Student: The target is a tail assembly chaperone from Prokaryotic dsDNA virus sp.: MANKKRGFIDLQIGGKKRTLHFSMNFWSEFTEQMNIPLQDIGLAFEKGISLKGIRALIYSALLANDQEQGNVIDYTLFSVGTWLDNLDSEKINDIVQTMLESKILGISMSENVKPGKAKPSKAK

The starting nanobody, numbered sequentially, is: EVKLVESGGGLVQPGGSLRLSCAASGSTFSMNLMGWYRQTPGKQRDLVADILSSGSTSYGDSVKGRFTISRDNTKNTVYLQMNSLKPEDTAVYYCYGFSSNLRLYWGQGTQVTVSS

The two are predicted to dock like this:
Amino acid sequence: MANKKRGFIDLQIGGKKRTLHFSMNFWSEFTEQMNIPLQDIGLAFEKGISLKGIRALIYSALLANDQEQGNVIDYTLFSVGTWLDNLDSEKINDIVQTMLESKILGISMSENVKPGKAKPSKAK
Amino acid sequence: EVKLVESGGGLVQPGGSLRLSCAASGSTFSMNLMGWYRQTPGKQRDLVADILSSGSTSYGDSVKGRFTISRDNTKNTVYLQMNSLKPEDTAVYYCYGFSSNLRLYWGQGTQVTVSS
């Protein structure tokens, strides 16, 4: 068996094999795309993630890997959106499992905030 | 509709034990992650423990060595064995789950009170 790196998953998507990485760079980009601070990122999932949320998730993980590797970025947020139709349920399950293995989601929801600190207002 | 149903909370003396259970009912999706947070009055939620469907676990620092999380994947149920309980473990314990459909679920909470 080949060595499996935690937080990485390969997909056949957008016409070729591409790698997603659920690093801190992913979480930084994803929180920006969702306009939700990391400490509140669980809100993106509490009522079911939107299609815009799913494309942001895939885009952010692709971008994290490719920028970390110094690869050319040949896609946009919207081009990733056109690829979502080709993700089957098995691959989505693998993506979710890989994202959860980083443990960042659980840690982000448990951060202590001292009483009295103001939280940023959410647009929309 | 998926619901997380908690049980096993209550009042216990310091040094005692409790076992919490949480079952995901009505699910047509697998629960990739299940676990527990706790909330004390005036504080944010703290991760107590969670467990992936693979069996990989995480524990909050304050409960390591005292609490044990386990799961039965065939029942979509998570268990929290809490030993050597201390007054600072007093909290509402919330079950949570993250499913393969990219959705986070919360239980309604169960009170654990450790009186000294």
């Amino acid at each position: 068996m080949a060595n499996k790196k935690r937080g990485f998953i390969d997909l056949q998507i957008g016409g070729k094999k591409r790698t997603l990485h659920f690093s801190m760079n992913f979480w930084s980009e994803f929180t920006e795309q969702m306009n939700i601070p990391l400490q509140d990122i669980g809100l993106a999932f509490e009522k079911g993630i939107s299609l815009k949320g799913i494309r942001a998730l895939i885009y952010s993980a692709l971008l994290a890997n490719d920028q970390e590797q110094g690869n050319v970025i040949d896609y946009t947020l919207f081009s990733v959106g056109t690829w979502l139709d080709n993700l089957d349920s098995e691959k989505i399950n693998d993506i979710v499992q890989t994202m959860l293995e980083s443990k960042i989601l659980g840690i982000s929801m448990s951060e202590n905030v001292k009483p009295g600190k103001a939280k940023p207002s959410k647009a929309k | 509709e998926v619901k997380l149903v908690e049980s096993g909370g209550g009042l216990v003396q310091p040094g005692g034990s409790l076992r919490l259970s949480c079952a995901a009912s009505g699910s047509t999706f697998s629960m990739n992650l299940m676990g527990w947070y706790r909330q004390t009055p005036g504080k944010q939620r703290d991760l107590v423990a969670d467990i992936l469907s693979s069996g990989s676990t995480s524990y909050g620092d304050s409960v390591k060595g005292r609490f044990t999380i386990s799961r039965d994947n065939t029942k979509n149920t998570v268990y929290l064995q809490m030993n050597s309980l201390k007054p600072e473990d007093t909290a509402v314990y919330y079950c949570y789950g993250f499913s393969s459909n990219l959705r986070l679920y919360w239980g309604q909470g169960t009170q654990v009170t450790v009186s000294s």

Tutor: None of these binders has been made or tested; all structures and binding effects are predictions.

Student: The binder's L102, in CDR3, packs against the target's F45, I49, I54 and V96. Does L102F weaken the predicted hold?

Tutor: No, it is about the same, so we keep the starting design. The ring also reaches the target's L57 and I92. This hydrophobic pocket apparently has room for it, though the extra contact brings no clear gain here.

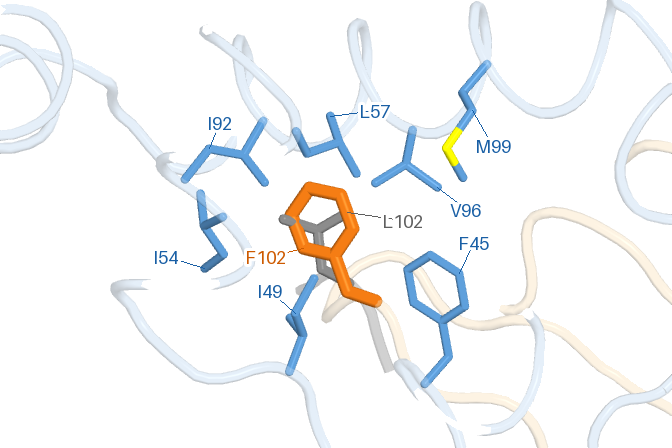
L102F near the target's F45, I49, I54 and V96, with the old side chain gray, the new one orange and target residues blue. Each close-up shows one of several predicted models, with close polar atoms joined by dashes; the text counts only contacts that most of the models share.

Student: The binder's L52, in CDR2, lies against the target's L100 and E101, and its Y96, in CDR3, against M109. With L52I/Y96D, should we expect improvement?

Tutor: No, expect no meaningful change, and neither swap is kept. Isoleucine retains both partners, while aspartate hardly reaches M109. The tyrosine's contact may be dispensable, or the swaps may offset each other.

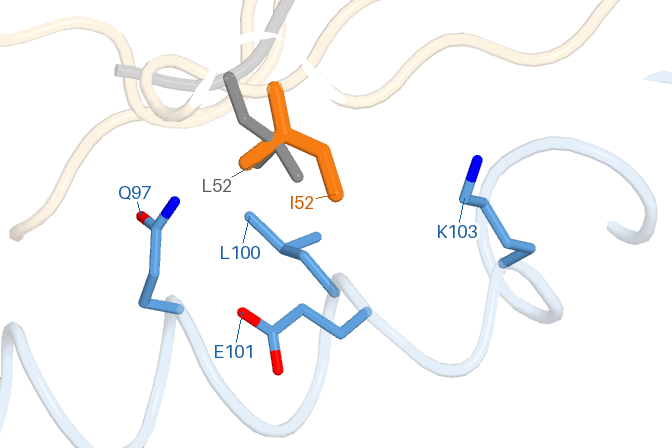
L52I beside the target's Q97, L100 and E101.

Student: Is predicted binding better after L52I alone, or not?

Tutor: Not. It's worse. I52 still meets the target's L100 and E101, but the binder's L104 and W106 lose packing against G42 and E46, respectively. Branching close to the backbone may fit poorly here, and Y96D probably compensated in the previous candidate.

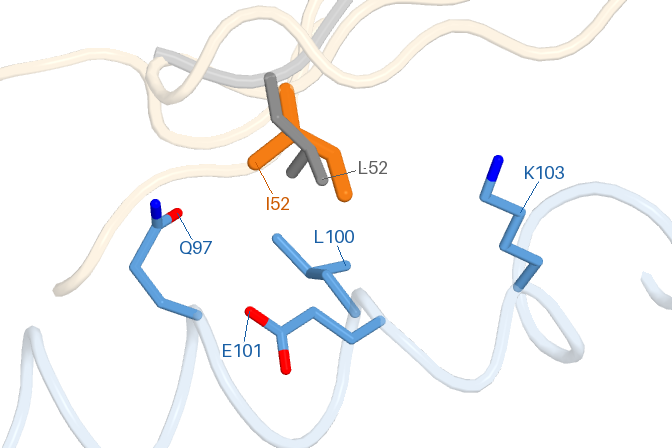
L52I alone, with the target's Q97, L100 and E101.

Student: The binder's L33, in CDR1, touches the target's L100, and its R103, in CDR3, rests on K47 and G48. Does L33V/R103N reduce the predicted hold?

Tutor: Yes, greatly, and no reliable binding arrangement emerges. Both side chains get shorter and might fall short of their partners, but we can't tell which swap is responsible.

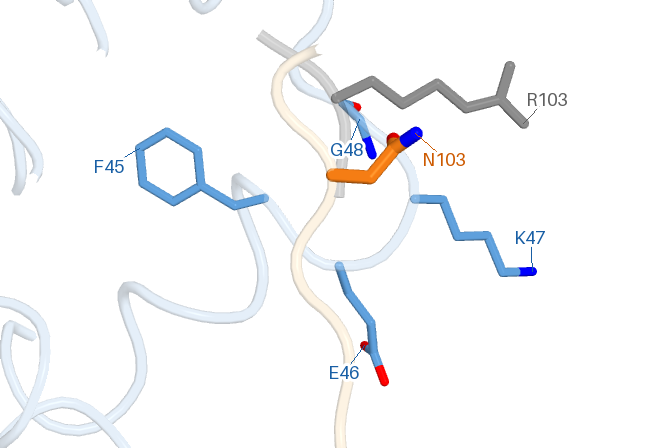
R103N near the target's K47 and G48.

Student: The binder's T57, in CDR2, only grazes the target's K103, while its Y96 packs against M109. With T57I/Y96V, should we expect improvement?

Tutor: Yes, improvement is expected, and this becomes the best design so far. Neither new side chain makes much contact, but the binder's S53 and S54 gain hydrogen bonds to the target's Q97. Shedding the bulky tyrosine may let the binder settle differently, though neither swap can take the credit alone.

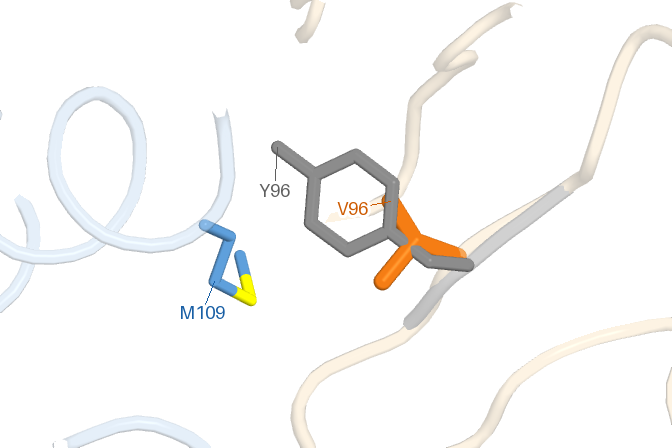
Y96V beside the target's M109.

Student: The binder's L104, in CDR3, packs against the target's G42, F45, E46 and M109, and shares a backbone hydrogen bond with F45. Is predicted binding better after L104R, or not?

Tutor: Not. It's worse. Arginine forms a salt bridge with the target's E46 and a hydrogen bond to G42's backbone, but leaves M109, and the binder's W106 loses its hydrogen bond to E46. The new polar contacts probably can't repay the lost hydrophobic fit.

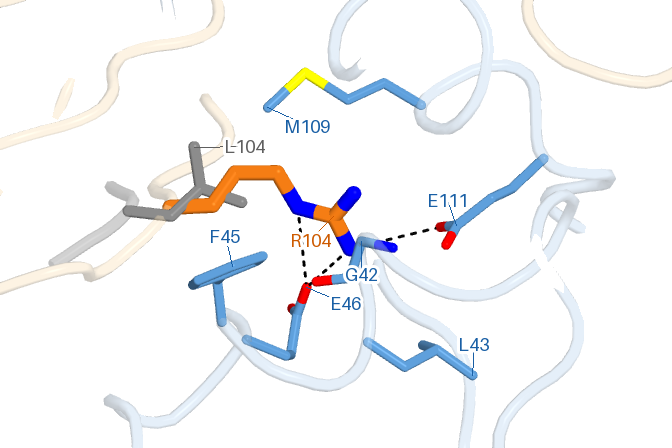
L104R among the target's G42, F45, E46 and M109.

Student: Starting again from the binder's L52, against the target's L100 and E101, and L104, beside F45 and M109, does L52F/L104M reduce the predicted hold?

Tutor: Yes, sharply. The model finds no convincing placement, so there are no contacts to show whether one swap or the combination is at fault.

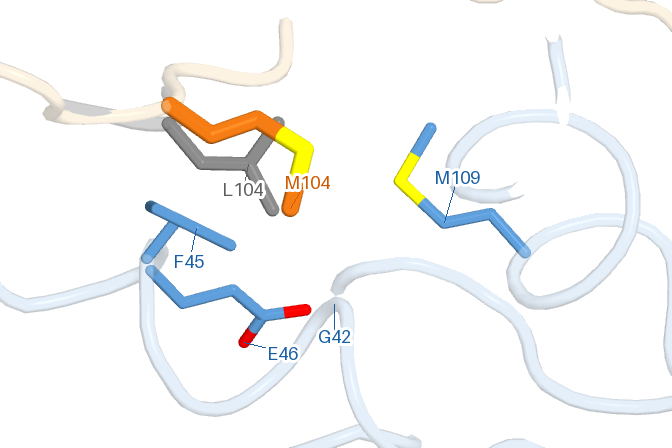
L104M near the target's G42, F45, E46 and M109.

Student: With only L104M, should we expect improvement?

Tutor: No, expect a decline, though a smaller one than with the pair. Methionine keeps all of leucine's partners, so contacts don't explain it. Its more flexible chain may cost more to hold in place.

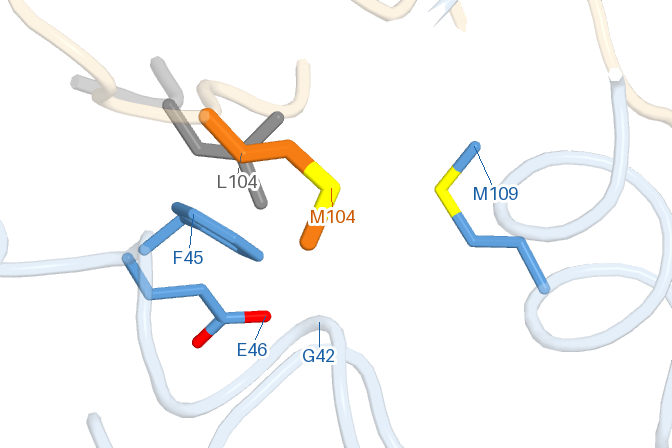
L104M alone, with the target's G42, F45, E46 and M109.

Student: The binder's L102 sits in the pocket containing the target's I54, and its L104 lies between F45, E46 and M109. Is predicted binding better after L102I/L104I, or not?

Tutor: Not. It's worse. I102 trades the target's I54 for I92, while I104 loses E46, as does the hydrogen bond from the binder's W106. With size and greasiness unchanged, shape probably matters at one or both positions.

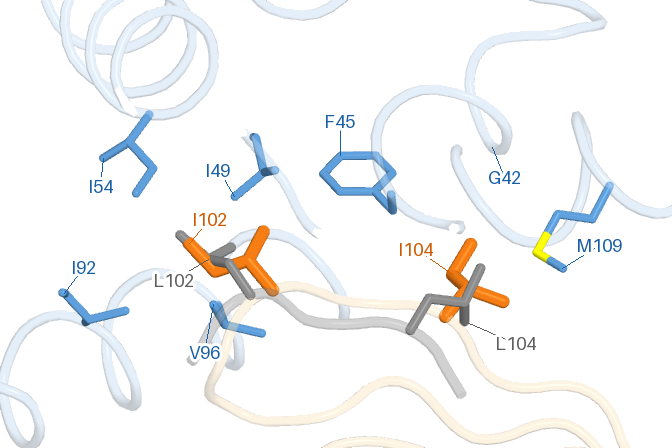
L102I/L104I among the target's F45, I49, I54 and M109.

Student: The binder's S56, in CDR2, just brushes the target's K103. Does S56Y weaken the predicted hold?

Tutor: No, it is essentially unaffected, and serine stays. Tyrosine packs against the target's R6 and K103, but the binder's framework residues Y37 and L47 lose contacts around G106 and S110. Gains and losses may cancel.

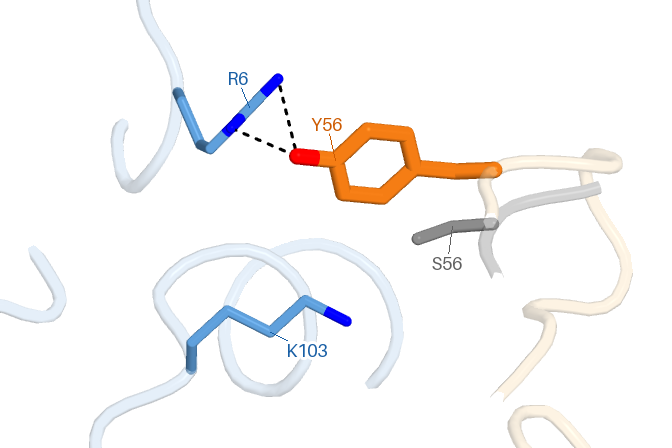
S56Y beside the target's R6 and K103.

Student: The binder's I57 scarcely meets the target's K103, and its L104 bonds to F45 through the backbone. With I57T/L104P, should we expect improvement?

Tutor: No, expect a steep decline, with no trustworthy complex. The starting design already had T57, so proline is the likelier cause: it has no backbone NH to donate and restricts the loop's shape.

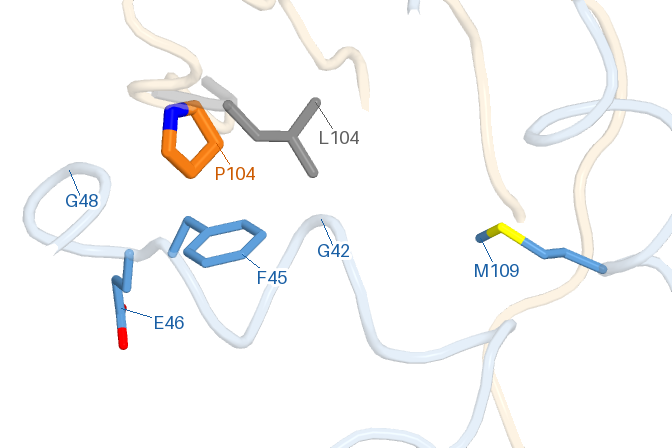
L104P near the target's G42, F45 and E46.

Student: The binder's N32, in CDR1, hydrogen-bonds to the target's N93 and Q97 and touches its V96, while L52 lies against L100 and E101. Is predicted binding better after N32V/L52F, or not?

Tutor: Better, yes, and both swaps join T57I/Y96V in the best design so far. V32 packs against the target's N93, V96 and Q97, and F52 covers Q97 as well as L100 and E101. This helix face may reward nonpolar coverage over asparagine's hydrogen bonds. We can't divide the credit, but F52 is evidently acceptable in this company.

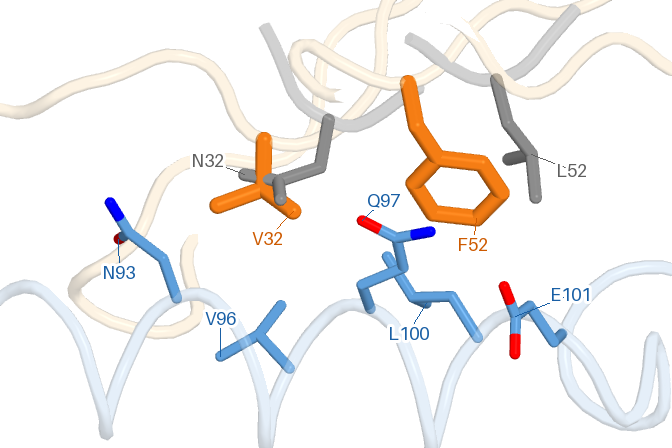
N32V/L52F along the target's N93, V96, Q97, L100 and E101.

Student: The binder's F98, in CDR3, contacts the target's F45, V96, M99, L100 and L105, and its L104 also meets F45. Does F98L/L104I reduce the predicted hold?

Tutor: Yes, severely, leaving no dependable arrangement. Removing the ring may hollow out the hydrophobic core of the interface, although L104I also appeared in an earlier weaker candidate.

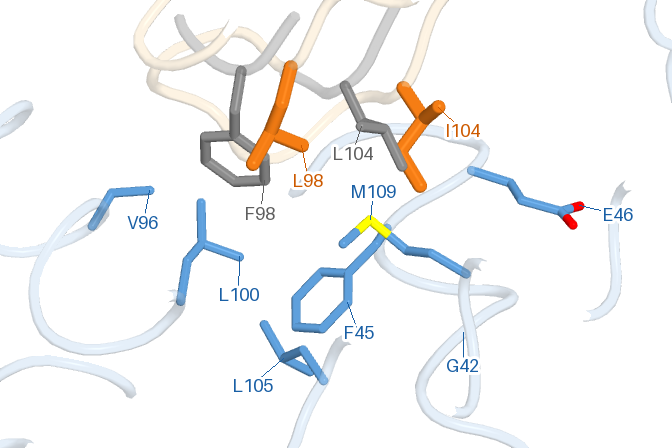
F98L/L104I among the target's F45, V96, L100, L105 and M109.

Student: The binder's L102 now touches the target's F45, I49, I54, L57 and V96, while L104 still meets G42, F45, E46 and M109. With L102A/L104F, should we expect improvement?

Tutor: No, expect a large decline. The binder shifts, with A102 reaching only the target's F45 and I49, and F104 losing G42 and E46. An underfilled pocket and a crowded neighboring site could both contribute.

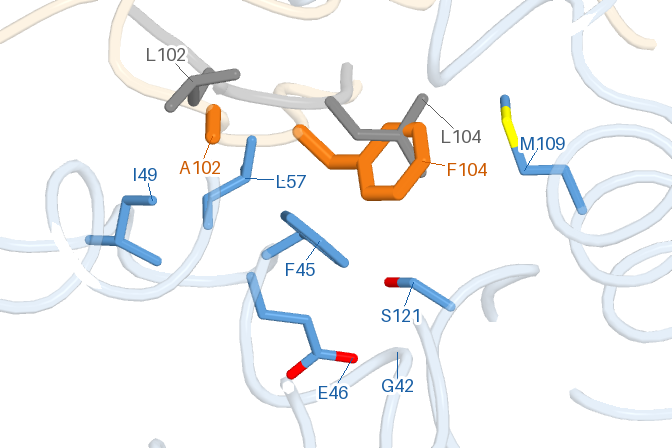
L102A/L104F near the target's F45, I49, L57 and M109.

Student: The binder's V32 rests on the target's N93, V96 and Q97. Is predicted binding better after V32P, or not?

Tutor: Not. It's worse. Proline keeps only the target's V96. Its ring probably covers less of the helix and may constrain CDR1.

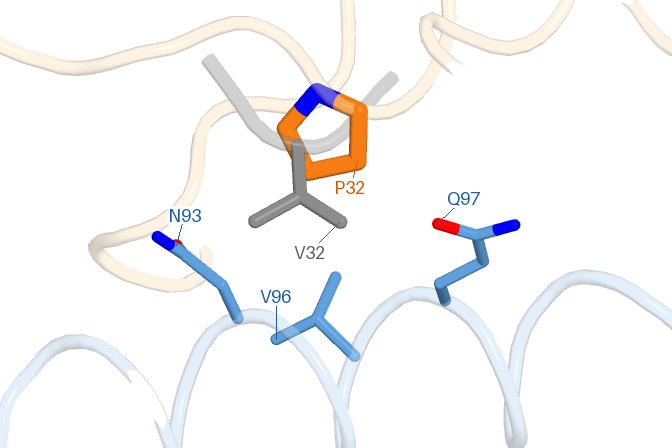
V32P beside the target's N93, V96 and Q97.

Student: The binder's S54, in CDR2, hydrogen-bonds to the target's Q97. Does S54L weaken the predicted hold?

Tutor: Yes, it does. Leucine touches Q97 but its side chain can't hydrogen-bond, suggesting that this spot prefers a small polar partner.

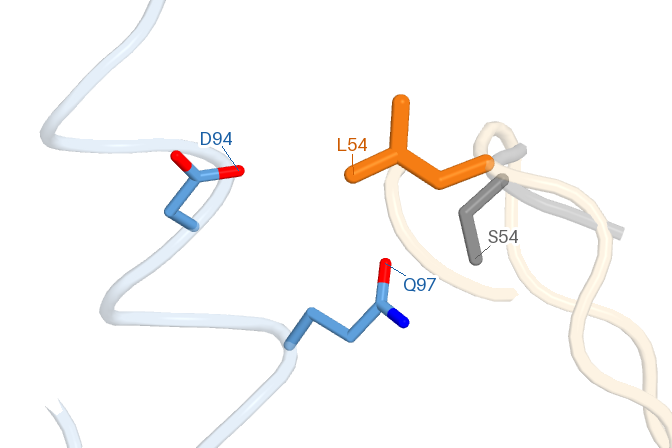
S54L near the target's D94 and Q97.

Student: The binder's L102 still occupies the pocket of the target's F45, I49, I54, L57 and V96. With L102F on this background, should we expect improvement?

Tutor: Yes, improvement is expected, making this the best design so far. The ring keeps those partners and adds the target's I95 and M99. The same swap was neutral at first, so the intervening changes may seat it to fill the pocket better.

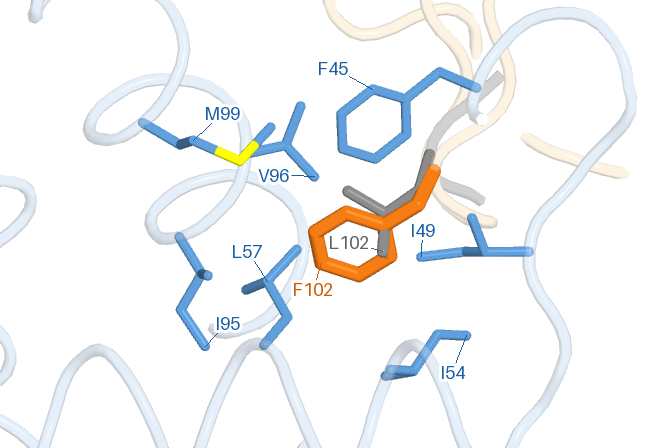
L102F among the target's F45, I54, L57, I95 and M99.

Student: The binder's L104 still packs against the target's G42, F45, E46 and M109. Is predicted binding better after L104R now, or not?

Tutor: Not. It's worse. Arginine again pairs with the target's E46, and reaches I107 and S110, but gives up packing on G42, F45 and M109. The binder shifts, and its F98 loses the target's L105. Again, charge seems a poor substitute for leucine's fit.

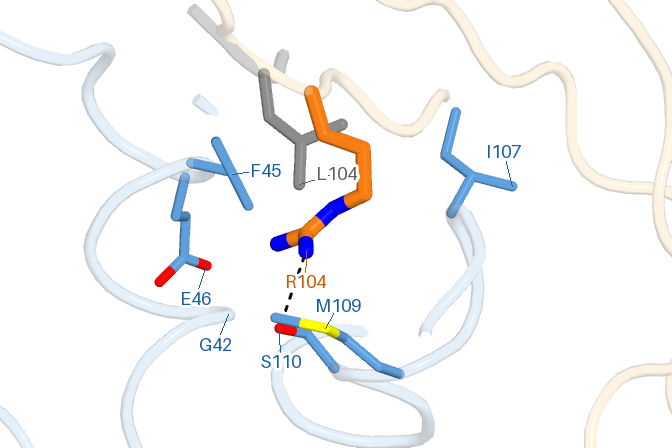
L104R near the target's F45, E46, I107 and S110.

Student: Which design is best overall?

Tutor: The one carrying N32V/L52F/T57I/Y96V/L102F, predicted to bind far better than the start: EVKLVESGGGLVQPGGSLRLSCAASGSTFSMVLMGWYRQTPGKQRDLVADIFSSGSISYGDSVKGRFTISRDNTKNTVYLQMNSLKPEDTAVYYCVGFSSNFRLYWGQGTQVTVSS

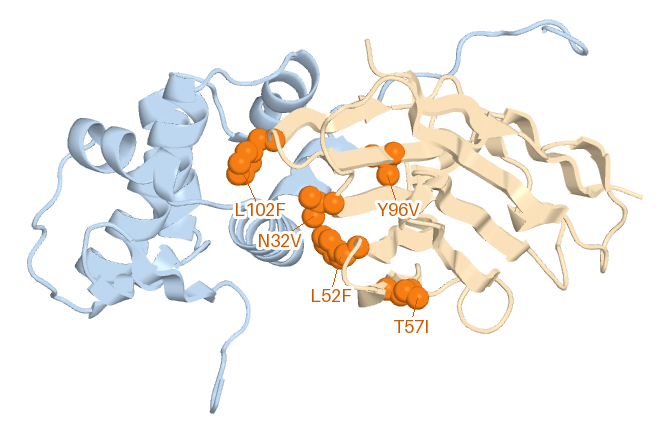
The final complex, with the target pale blue, the binder pale orange and side chains that differ from the start as orange spheres.

Student: What does this target want from a binder?

Tutor: The predictions favor a hydrophobic CDR3 core: F98 against the target's F45, V96, M99, L100 and L105, F102 in the pocket lined by I49, I54 and L57, and L104 beside F45 and M109 with its backbone hydrogen bond intact. Along the target's helix from N93 to E101, they favor the binder's V32 and F52 together, with S54 bonding to Q97. They also favor I57 paired with a smaller residue, valine, at binder position 96. The binder's L33 and R103 are worth keeping, as is W106, which meets the target's E46 and M109.

They argue against isoleucine at binder position 52, proline at 32, leucine at 54 and, less certainly, smaller side chains at 98 or 102. Most consistently, every candidate that replaces the binder's L104 is predicted to bind worse, even when it gains a salt bridge.